# An antibody Fv against small ribosomal subunit protein bS6

Target, bS6 from the Patescibacteria group: MSIYEFALVLREEAGKSEAELKKIAAEIVSKVKGKITSINSLGLKQLSYPVKKALKGWVLFMEIEAEGSEMKSLDRNLKINDQVLRNLIIKKE

Starting Fv, numbered sequentially along each chain: VH: QVQLVQSGAEVKKPGASVKVSCKASGYIFIFEVNHWVRQAPGQGLEYMGWIIYDIGRTNYAQKFQGRVTMTRDTSISTVYMEVRRLRSDDTAVYYCATEGQGLNVWGQGTLVTVSS VL: DIVMTQSPSSLSASVGDRVTITCRASQNIDDDLHWYQHEPGKAPKLLIYAADNLHGGVTSRFSGSGSGTDFTLTISTLQPEDFATYYCLQDLGLRITFGGGTKVDIK

The two are predicted to dock like this:
Amino acid sequence: MSIYEFALVLREEAGKSEAELKKIAAEIVSKVKGKITSINSLGLKQLSYPVKKALKGWVLFMEIEAEGSEMKSLDRNLKINDQVLRNLIIKKE
Amino acid sequence: QVQLVQSGAEVKKPGASVKVSCKASGYIFIFEVNHWVRQAPGQGLEYMGWIIYDIGRTNYAQKFQGRVTMTRDTSISTVYMEVRRLRSDDTAVYYCATEGQGLNVWGQGTLVTVSS
Amino acid sequence: DIVMTQSPSSLSASVGDRVTITCRASQNIDDDLHWYQHEPGKAPKLLIYAADNLHGGVTSRFSGSGSGTDFTLTISTLQPEDFATYYCLQDLGLRITFGGGTKVDIK
């Protein structure tokens, strides 16, 4: 098990509240048997340019525990999820 | 489209500090990662660390822990990289770059010369 | 840290030759491997990203292959402008390391 920082930008229409977006993030992390150890919402942000034609996005930043072998699965799952505008996965140690 | 413009060349004495700026012109991508890389004369590319522009989070390569500080000023779209307690072997061209699929946008480089 | 072992450290070749440069990672990095061209006095230039994807605007003479631990950059027909030093870079988990570089000298 290693600690990762995980940034996630979701489409505006992915949810209607920060609580709902946090629940979506938890579902995403649970699919790779990860555990969220902290989660911060930066709210719905105006993007400085369109990302997949979206002008706004819900911005979440998390710390997660997961097996390193699962991180490629997480990255792949996010890339094919049409609600995900951007993800960033950082190994913390 | 983002372009990165770095501050000009600097000459410093051993023991001093240098702070190189990297200004983005154009739009900055959400969670843009700004990377710093250097090349000393006759040497290969050496990775220094990164800063996430939006949140200011940093990570430094082990060699530079304790001597390097990266900061940003979001009001002027600028990232700074500072090296303290300079030595002659810190003489190098310093590059900033953005993260994407690989490091695909680079600043023009900043020559820092450390001489007594 | 993931150590990237790049070989050869230098080579000489003629215009028109096929050139092959390799990188080996100390652990599995999947396809998180990128190739750069660097000329003194200029910023590094991305050639190949994610092991085998040609970056936009880069000549198709360049190609990349590999996954896991072993990666290859190929220049199919060496041109005079390909005189440079080439680097691999891995960015798994945003824990970046460079290979040692390969200097390509034109005979």

All structures and binding effects described here came from computational prediction, and none was measured in a laboratory.

## CDR-L3 and the target's C-terminal strand

H:F29L/L:G93R/L:L94E underperformed the starting design in silico (H: and L: mark the antibody's heavy and light chains, and unprefixed residues are the target's). H:F29 had rested against Y49 and V51, L:L94 had covered L88, and L:G93 had only grazed I89 and K91. The variant could not be placed reliably on the target. Putting charges beside a hydrophobic strand may have been costly, but no replacement could be singled out.

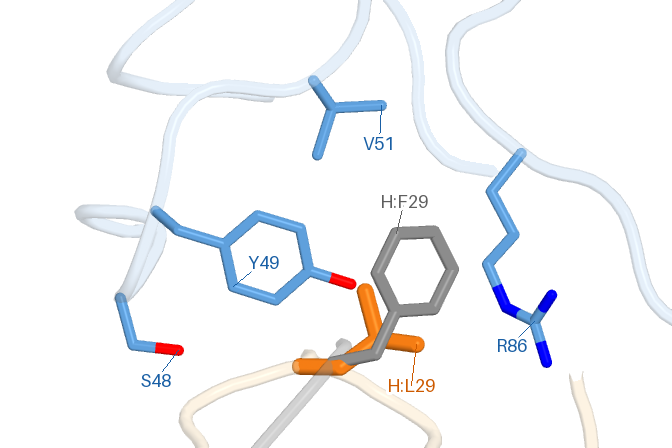
H:F29L near S48, Y49, V51 and R86, with the variant laid onto the earlier pose, the old side chain gray, the new one orange and target residues blue. Dashes in these pictures mark polar contacts in a single prediction; only those that persist from model to model count as bonds in the text.

With H:I28L/H:D54F/L:G93F, computed binding went up, and this variant became the parent. Where glycine had offered no side chain, L:F93 lay against Y4, M71, K72, I89, I90 and K91, and its backbone hydrogen-bonded to that of K91. H:L28 kept the backbone hydrogen bond to S48, H:F54 found no stable partner, and H:I30 and H:F31 lost their backbone bonds to R86. Filling the largely hydrophobic site between helix and strand seemed the likeliest benefit, though it was not tested alone.

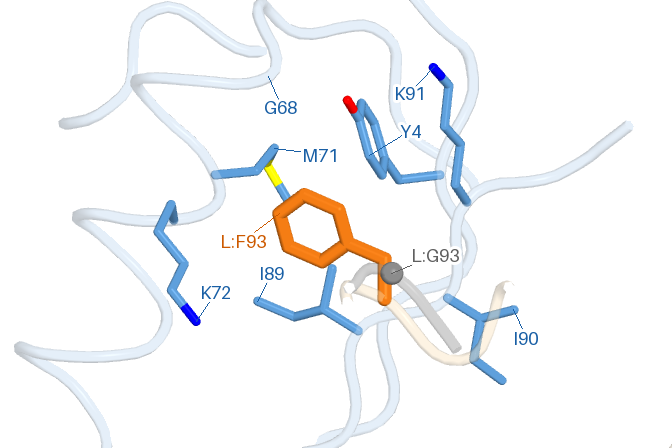
L:G93F with Y4, M71, K72, I89, I90 and K91.

L:R95Y left computed binding about level, so the parent was retained. Arginine had touched K91 and hydrogen-bonded to its backbone, whereas tyrosine made no lasting contact. Those interactions apparently contributed little.

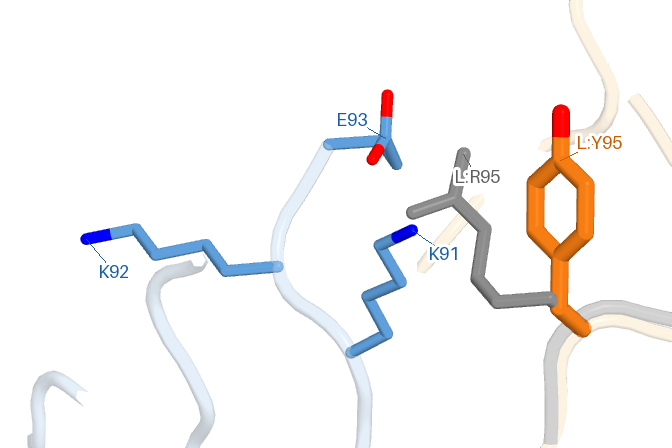
L:R95Y near K91, K92 and E93.

## CDR-H1 and the face of the sheet

H:F31L outperformed the parent by a wide margin in silico and took its place. In CDR-H1, phenylalanine had contacted A7, V9, V59, F61, R86 and L88, while leucine kept only A7, V9 and F61. This lone replacement accounted for the gain, yet the reduced contacts did not explain it. Leucine may have fitted the hydrophobic sheet more easily in this parent.

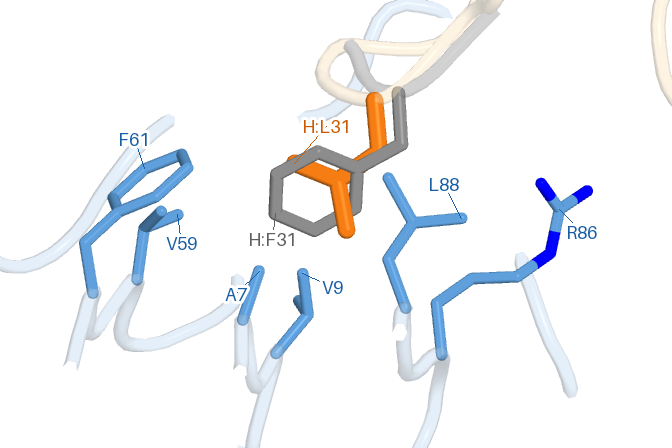
H:F31L with A7, V9, V59, F61, R86 and L88.

Computed binding went down sharply for H:Y27D/H:L31V/L:L92N, which was discarded. H:D27 gave up tyrosine's contact with Y49, the shorter H:V31 lost A7 while touching R86, and L:N92 no longer met K72. H:L28 also lost its bond to S48, and H:F29 left Y49 and V51. New contacts with V59, I90 and L42 evidently did not compensate, suggesting that CDR-H1's hold on the S48–Y49 loop mattered.

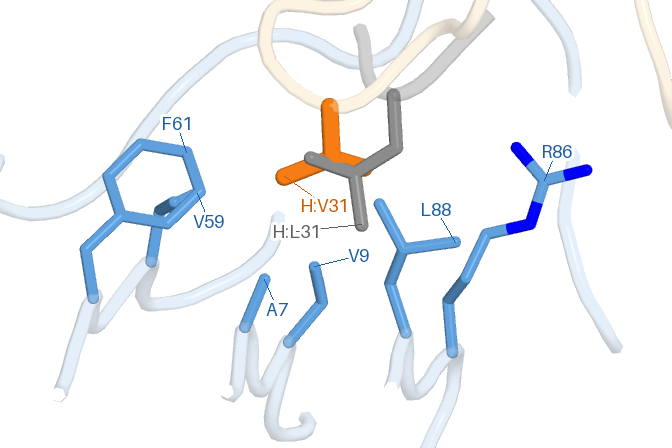
H:L31V with A7, V9, V59, F61, R86 and L88.

H:Y27H/H:R57K/L:D30E performed much like the parent in silico and was not kept. H:H27 touched S48 instead of Y49. In CDR-H2, H:K57 preserved the salt bridge to E5, and in CDR-L1 the longer L:E30 stayed against K72 while adding a bridge to R76. Both charges were conserved, which may explain the tolerance.

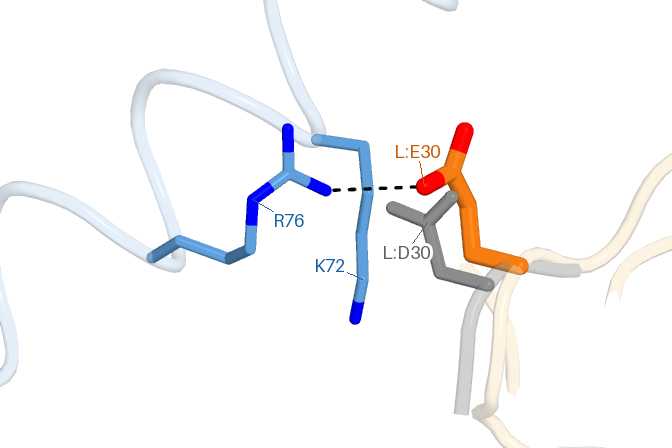
L:D30E with K72 and R76.

H:F29N/H:G100E/L:H55E sent computed binding up and became the parent. H:F29 had leaned on V9, Y49, V51 and R86. Asparagine stayed against Y49 and hydrogen-bonded to the backbone of S48 and Y49, a natural role for a small amide beside an exposed loop. H:L31 lost F61, and neither position that received a glutamate touched the target steadily before or after. The new hydrogen bonds were a plausible, though unisolated, cause.

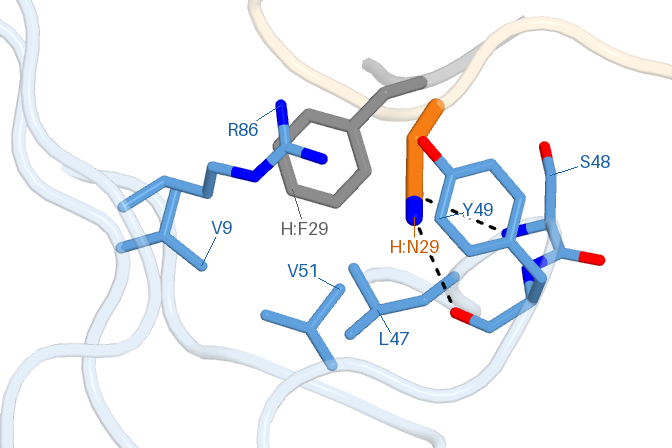
H:F29N with V9, L47, S48, Y49, V51 and R86.

## The L88–I90 patch and the polar rim

In silico, H:Y27F/H:E32I/L:L94V underperformed, leaving the parent in place. L:L94 had spanned L88 and I90, but valine reached only I90. H:I52 likewise moved from L88 to I90, and L:R95 lost its bond to K91. H:F27 settled against S48, and H:I32 lost glutamate's faint contact with Y49. Uncovering the hydrophobic L88 may have outweighed gains elsewhere, including a bridge from L:D30 to K72.

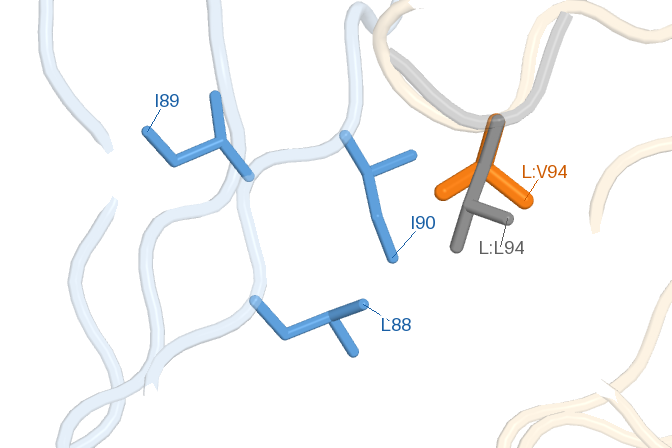
L:L94V with L88, I89 and I90.

No clear change in computed binding followed H:E32Q/H:T58I/L:L92H, and it was set aside. H:E32 and L:L92 had merely brushed Y49 and K72, respectively, H:T58 had no steady partner, and none of the new side chains engaged the target. L:F93 lost its contact with K72 at no evident cost.

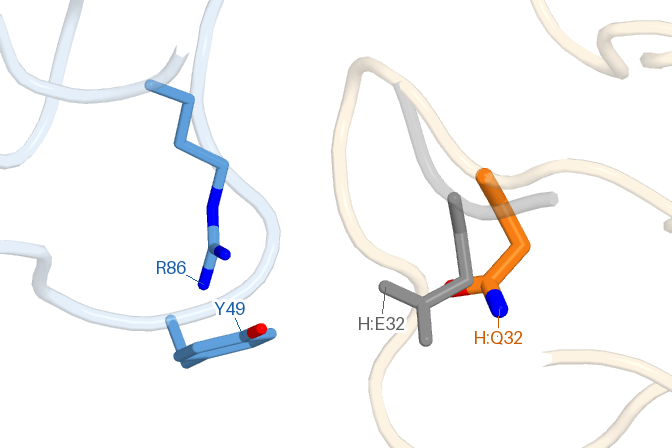
H:E32Q near Y49 and R86.

H:I55Y/L:D32E/L:R95Q also roughly matched the parent in silico and was not adopted. H:Y55 added L42 to isoleucine's contact with F61. L:E32 lost aspartate's salt bridge to K72 and sat near the like-charged D75. L:Q95 still touched K91 but lost the bond to its backbone, and a hydrogen bond replaced the salt bridge to E93. Either these effects were small or they cancelled.

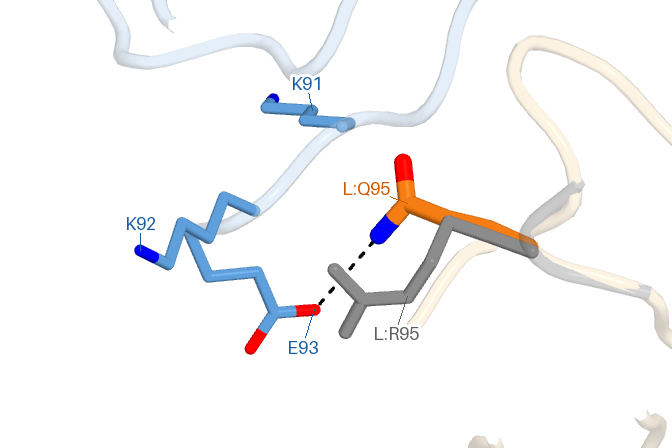
L:R95Q with K91, K92 and E93.

## The helix–strand site and CDR-H2

For H:Y27F/H:N29Q/L:F93L, computed binding went down steeply, and the parent stood. H:F27 skimmed S48 and Y49 as tyrosine had, while H:Q29 kept the hydrogen bonds to that loop and also touched R86. L:L93, however, retained only M71 and I89, losing Y4, K72, I90 and K91 along with the backbone bond. An underfilled site was the most likely cause.

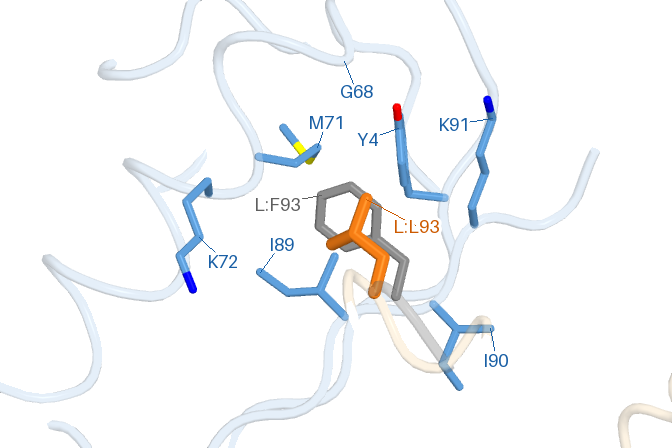
L:F93L with Y4, M71, K72, I89, I90 and K91.

H:L31F/H:F54Y/L:R95H held computed binding about steady and was not carried forward. H:L31 had contacted A7, V9, R86 and N87, whereas phenylalanine met V51 and R86. H:Y54 traded a slight touch on K45 for contact with L42, and L:H95 kept K91 but lost E93. Given leucine's earlier advantage, its benefit either depended on the surrounding residues or was offset here by the other replacements.

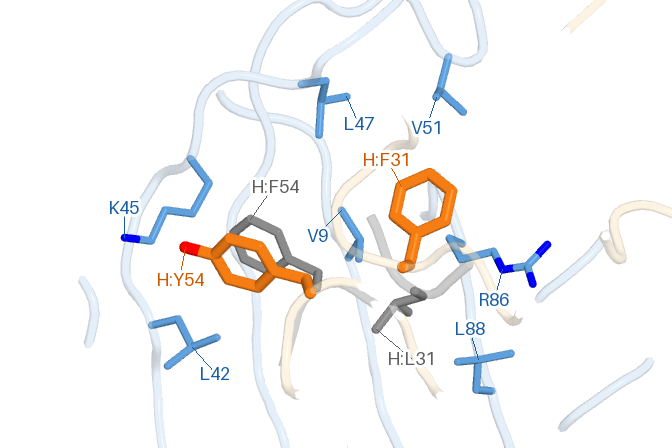
H:L31F and H:F54Y with V9, L42, K45, L47, V51, R86 and L88.

H:Y53F made no appreciable difference in silico, so tyrosine stayed. Neither ring had a steady target contact, leaving the lost hydroxyl with no apparent role at the interface.

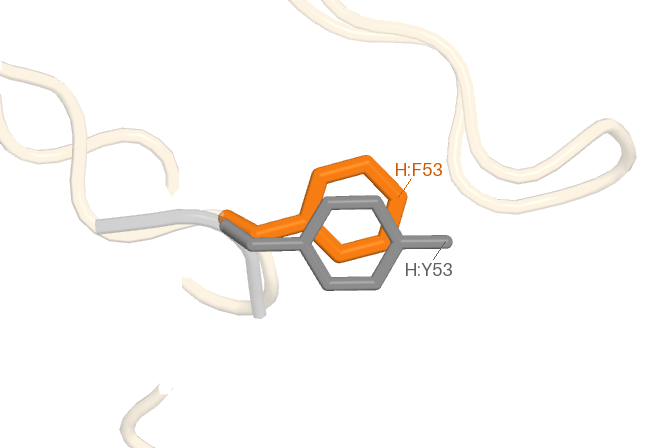
H:Y53F, with no target residue close enough to draw.

H:I52V/H:R57N/L:F93I underperformed badly in silico and was dropped. In the parent, H:I52 covered L88, H:R57 paired with E5, and L:F93 filled the site by Y4 and M71. The variant had no dependable modelled pose. Shrinking hydrophobic side chains while removing a charge could have weakened all these anchors, but their shares remained unknown.

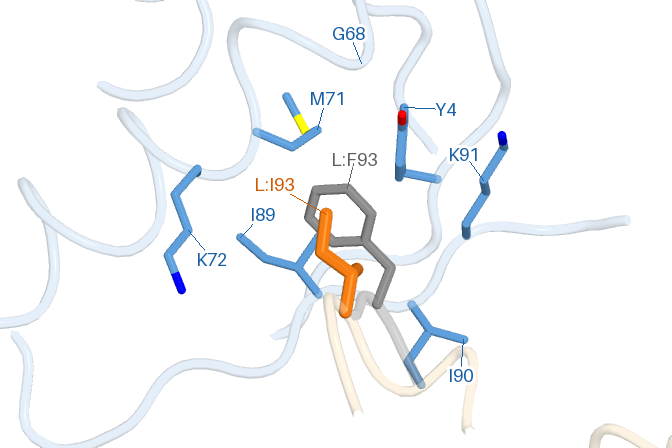
L:F93I with Y4, M71, K72, I89, I90 and K91.

## Around R86 and K72

Computed binding went up with H:E32Q/H:E99G/L:D32S, making it the parent. None of the new residues contacted the target steadily. H:Q32 lost the faint touch on Y49, L:S32 gave up the bridge to K72, and H:N29 eased away from Y49. Yet the previously idle H:E100 in CDR-H3 now hydrogen-bonded to Y49 and formed a salt bridge with R86. Removing nearby negative charges and adding a flexible glycine may have let it turn toward the target. H:E32Q had brought no gain in its earlier combination.

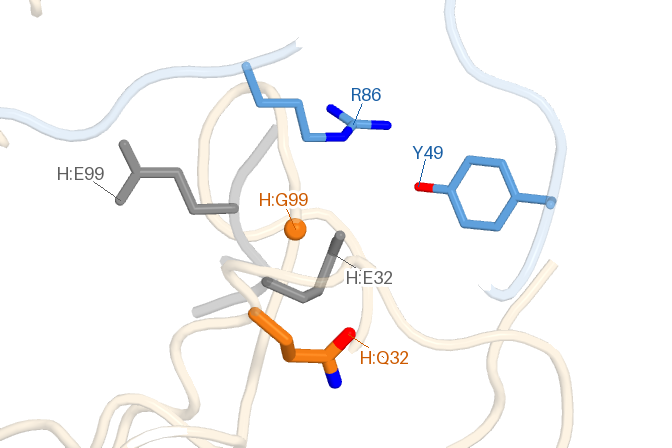
H:E32Q and H:E99G near Y49 and R86.

L:F93M underperformed the parent in silico and was not retained. Methionine kept Y4, M71, I89, I90 and K91, including the backbone bond, but lost K72. L:N28 also lost its backbone bond to K72, and L:D30 switched its salt bridge from R76 to K72. Because L:F93 had once lost K72 without penalty, the ring's bulk and rigidity probably mattered more than that contact.

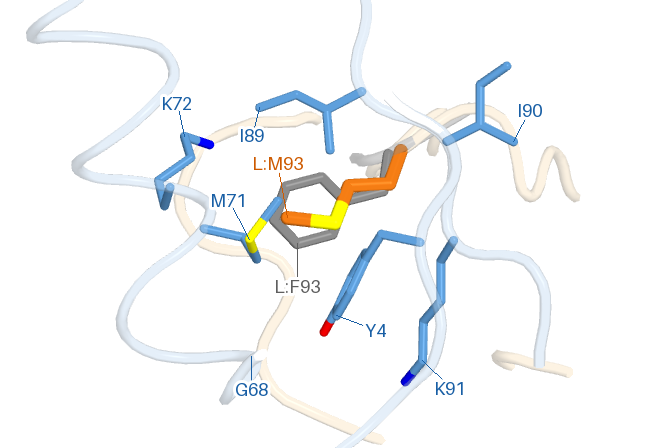
L:F93M with Y4, M71, K72, I89, I90 and K91.

## What the target favored

The best design carried H:I28L/H:F29N/H:F31L/H:E32Q/H:D54F/H:E99G/H:G100E/L:D32S/L:H55E/L:G93F. It far outperformed the start in silico, with a confidently predicted interface.

Final Fv: VH: QVQLVQSGAEVKKPGASVKVSCKASGYLNILQVNHWVRQAPGQGLEYMGWIIYFIGRTNYAQKFQGRVTMTRDTSISTVYMEVRRLRSDDTAVYYCATGEQGLNVWGQGTLVTVSS VL: DIVMTQSPSSLSASVGDRVTITCRASQNIDDSLHWYQHEPGKAPKLLIYAADNLEGGVTSRFSGSGSGTDFTLTISTLQPEDFATYYCLQDLFLRITFGGGTKVDIK

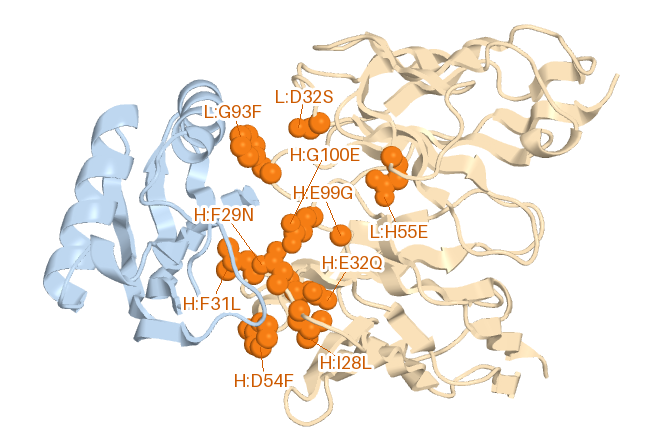
The final complex, with the target pale blue, the binder pale orange and side chains that differ from the start as orange spheres.

The predictions favored hydrophobic anchors. Phenylalanine at L:93, against Y4, M71 and the I89–K91 strand, outperformed methionine directly, and the variants bearing leucine or isoleucine there fared far worse. Leucine at H:31 suited the sheet at A7 and V9, although its advantage over phenylalanine may have depended on context. H:V33, H:W50, H:I52 and L:L94 covered L88 and I90, with H:I30 on V9 and L47 and H:I55 on L42 and F61.

Around that core, the predictions favored designs with matched polar groups: a small amide at H:29 beside the S48–Y49 loop, a positive charge at H:57 for E5, and acids at H:100 for R86 and L:30 for K72 or R76. None of these was tested in isolation. L:95 tolerated varied side chains, and H:53 accepted either ring tried.

The predictions disfavored variants that shrank L:F93, shortened the side chains covering L88, put charges at L:93 and L:94, or loosened CDR-H1 from the S48–Y49 loop.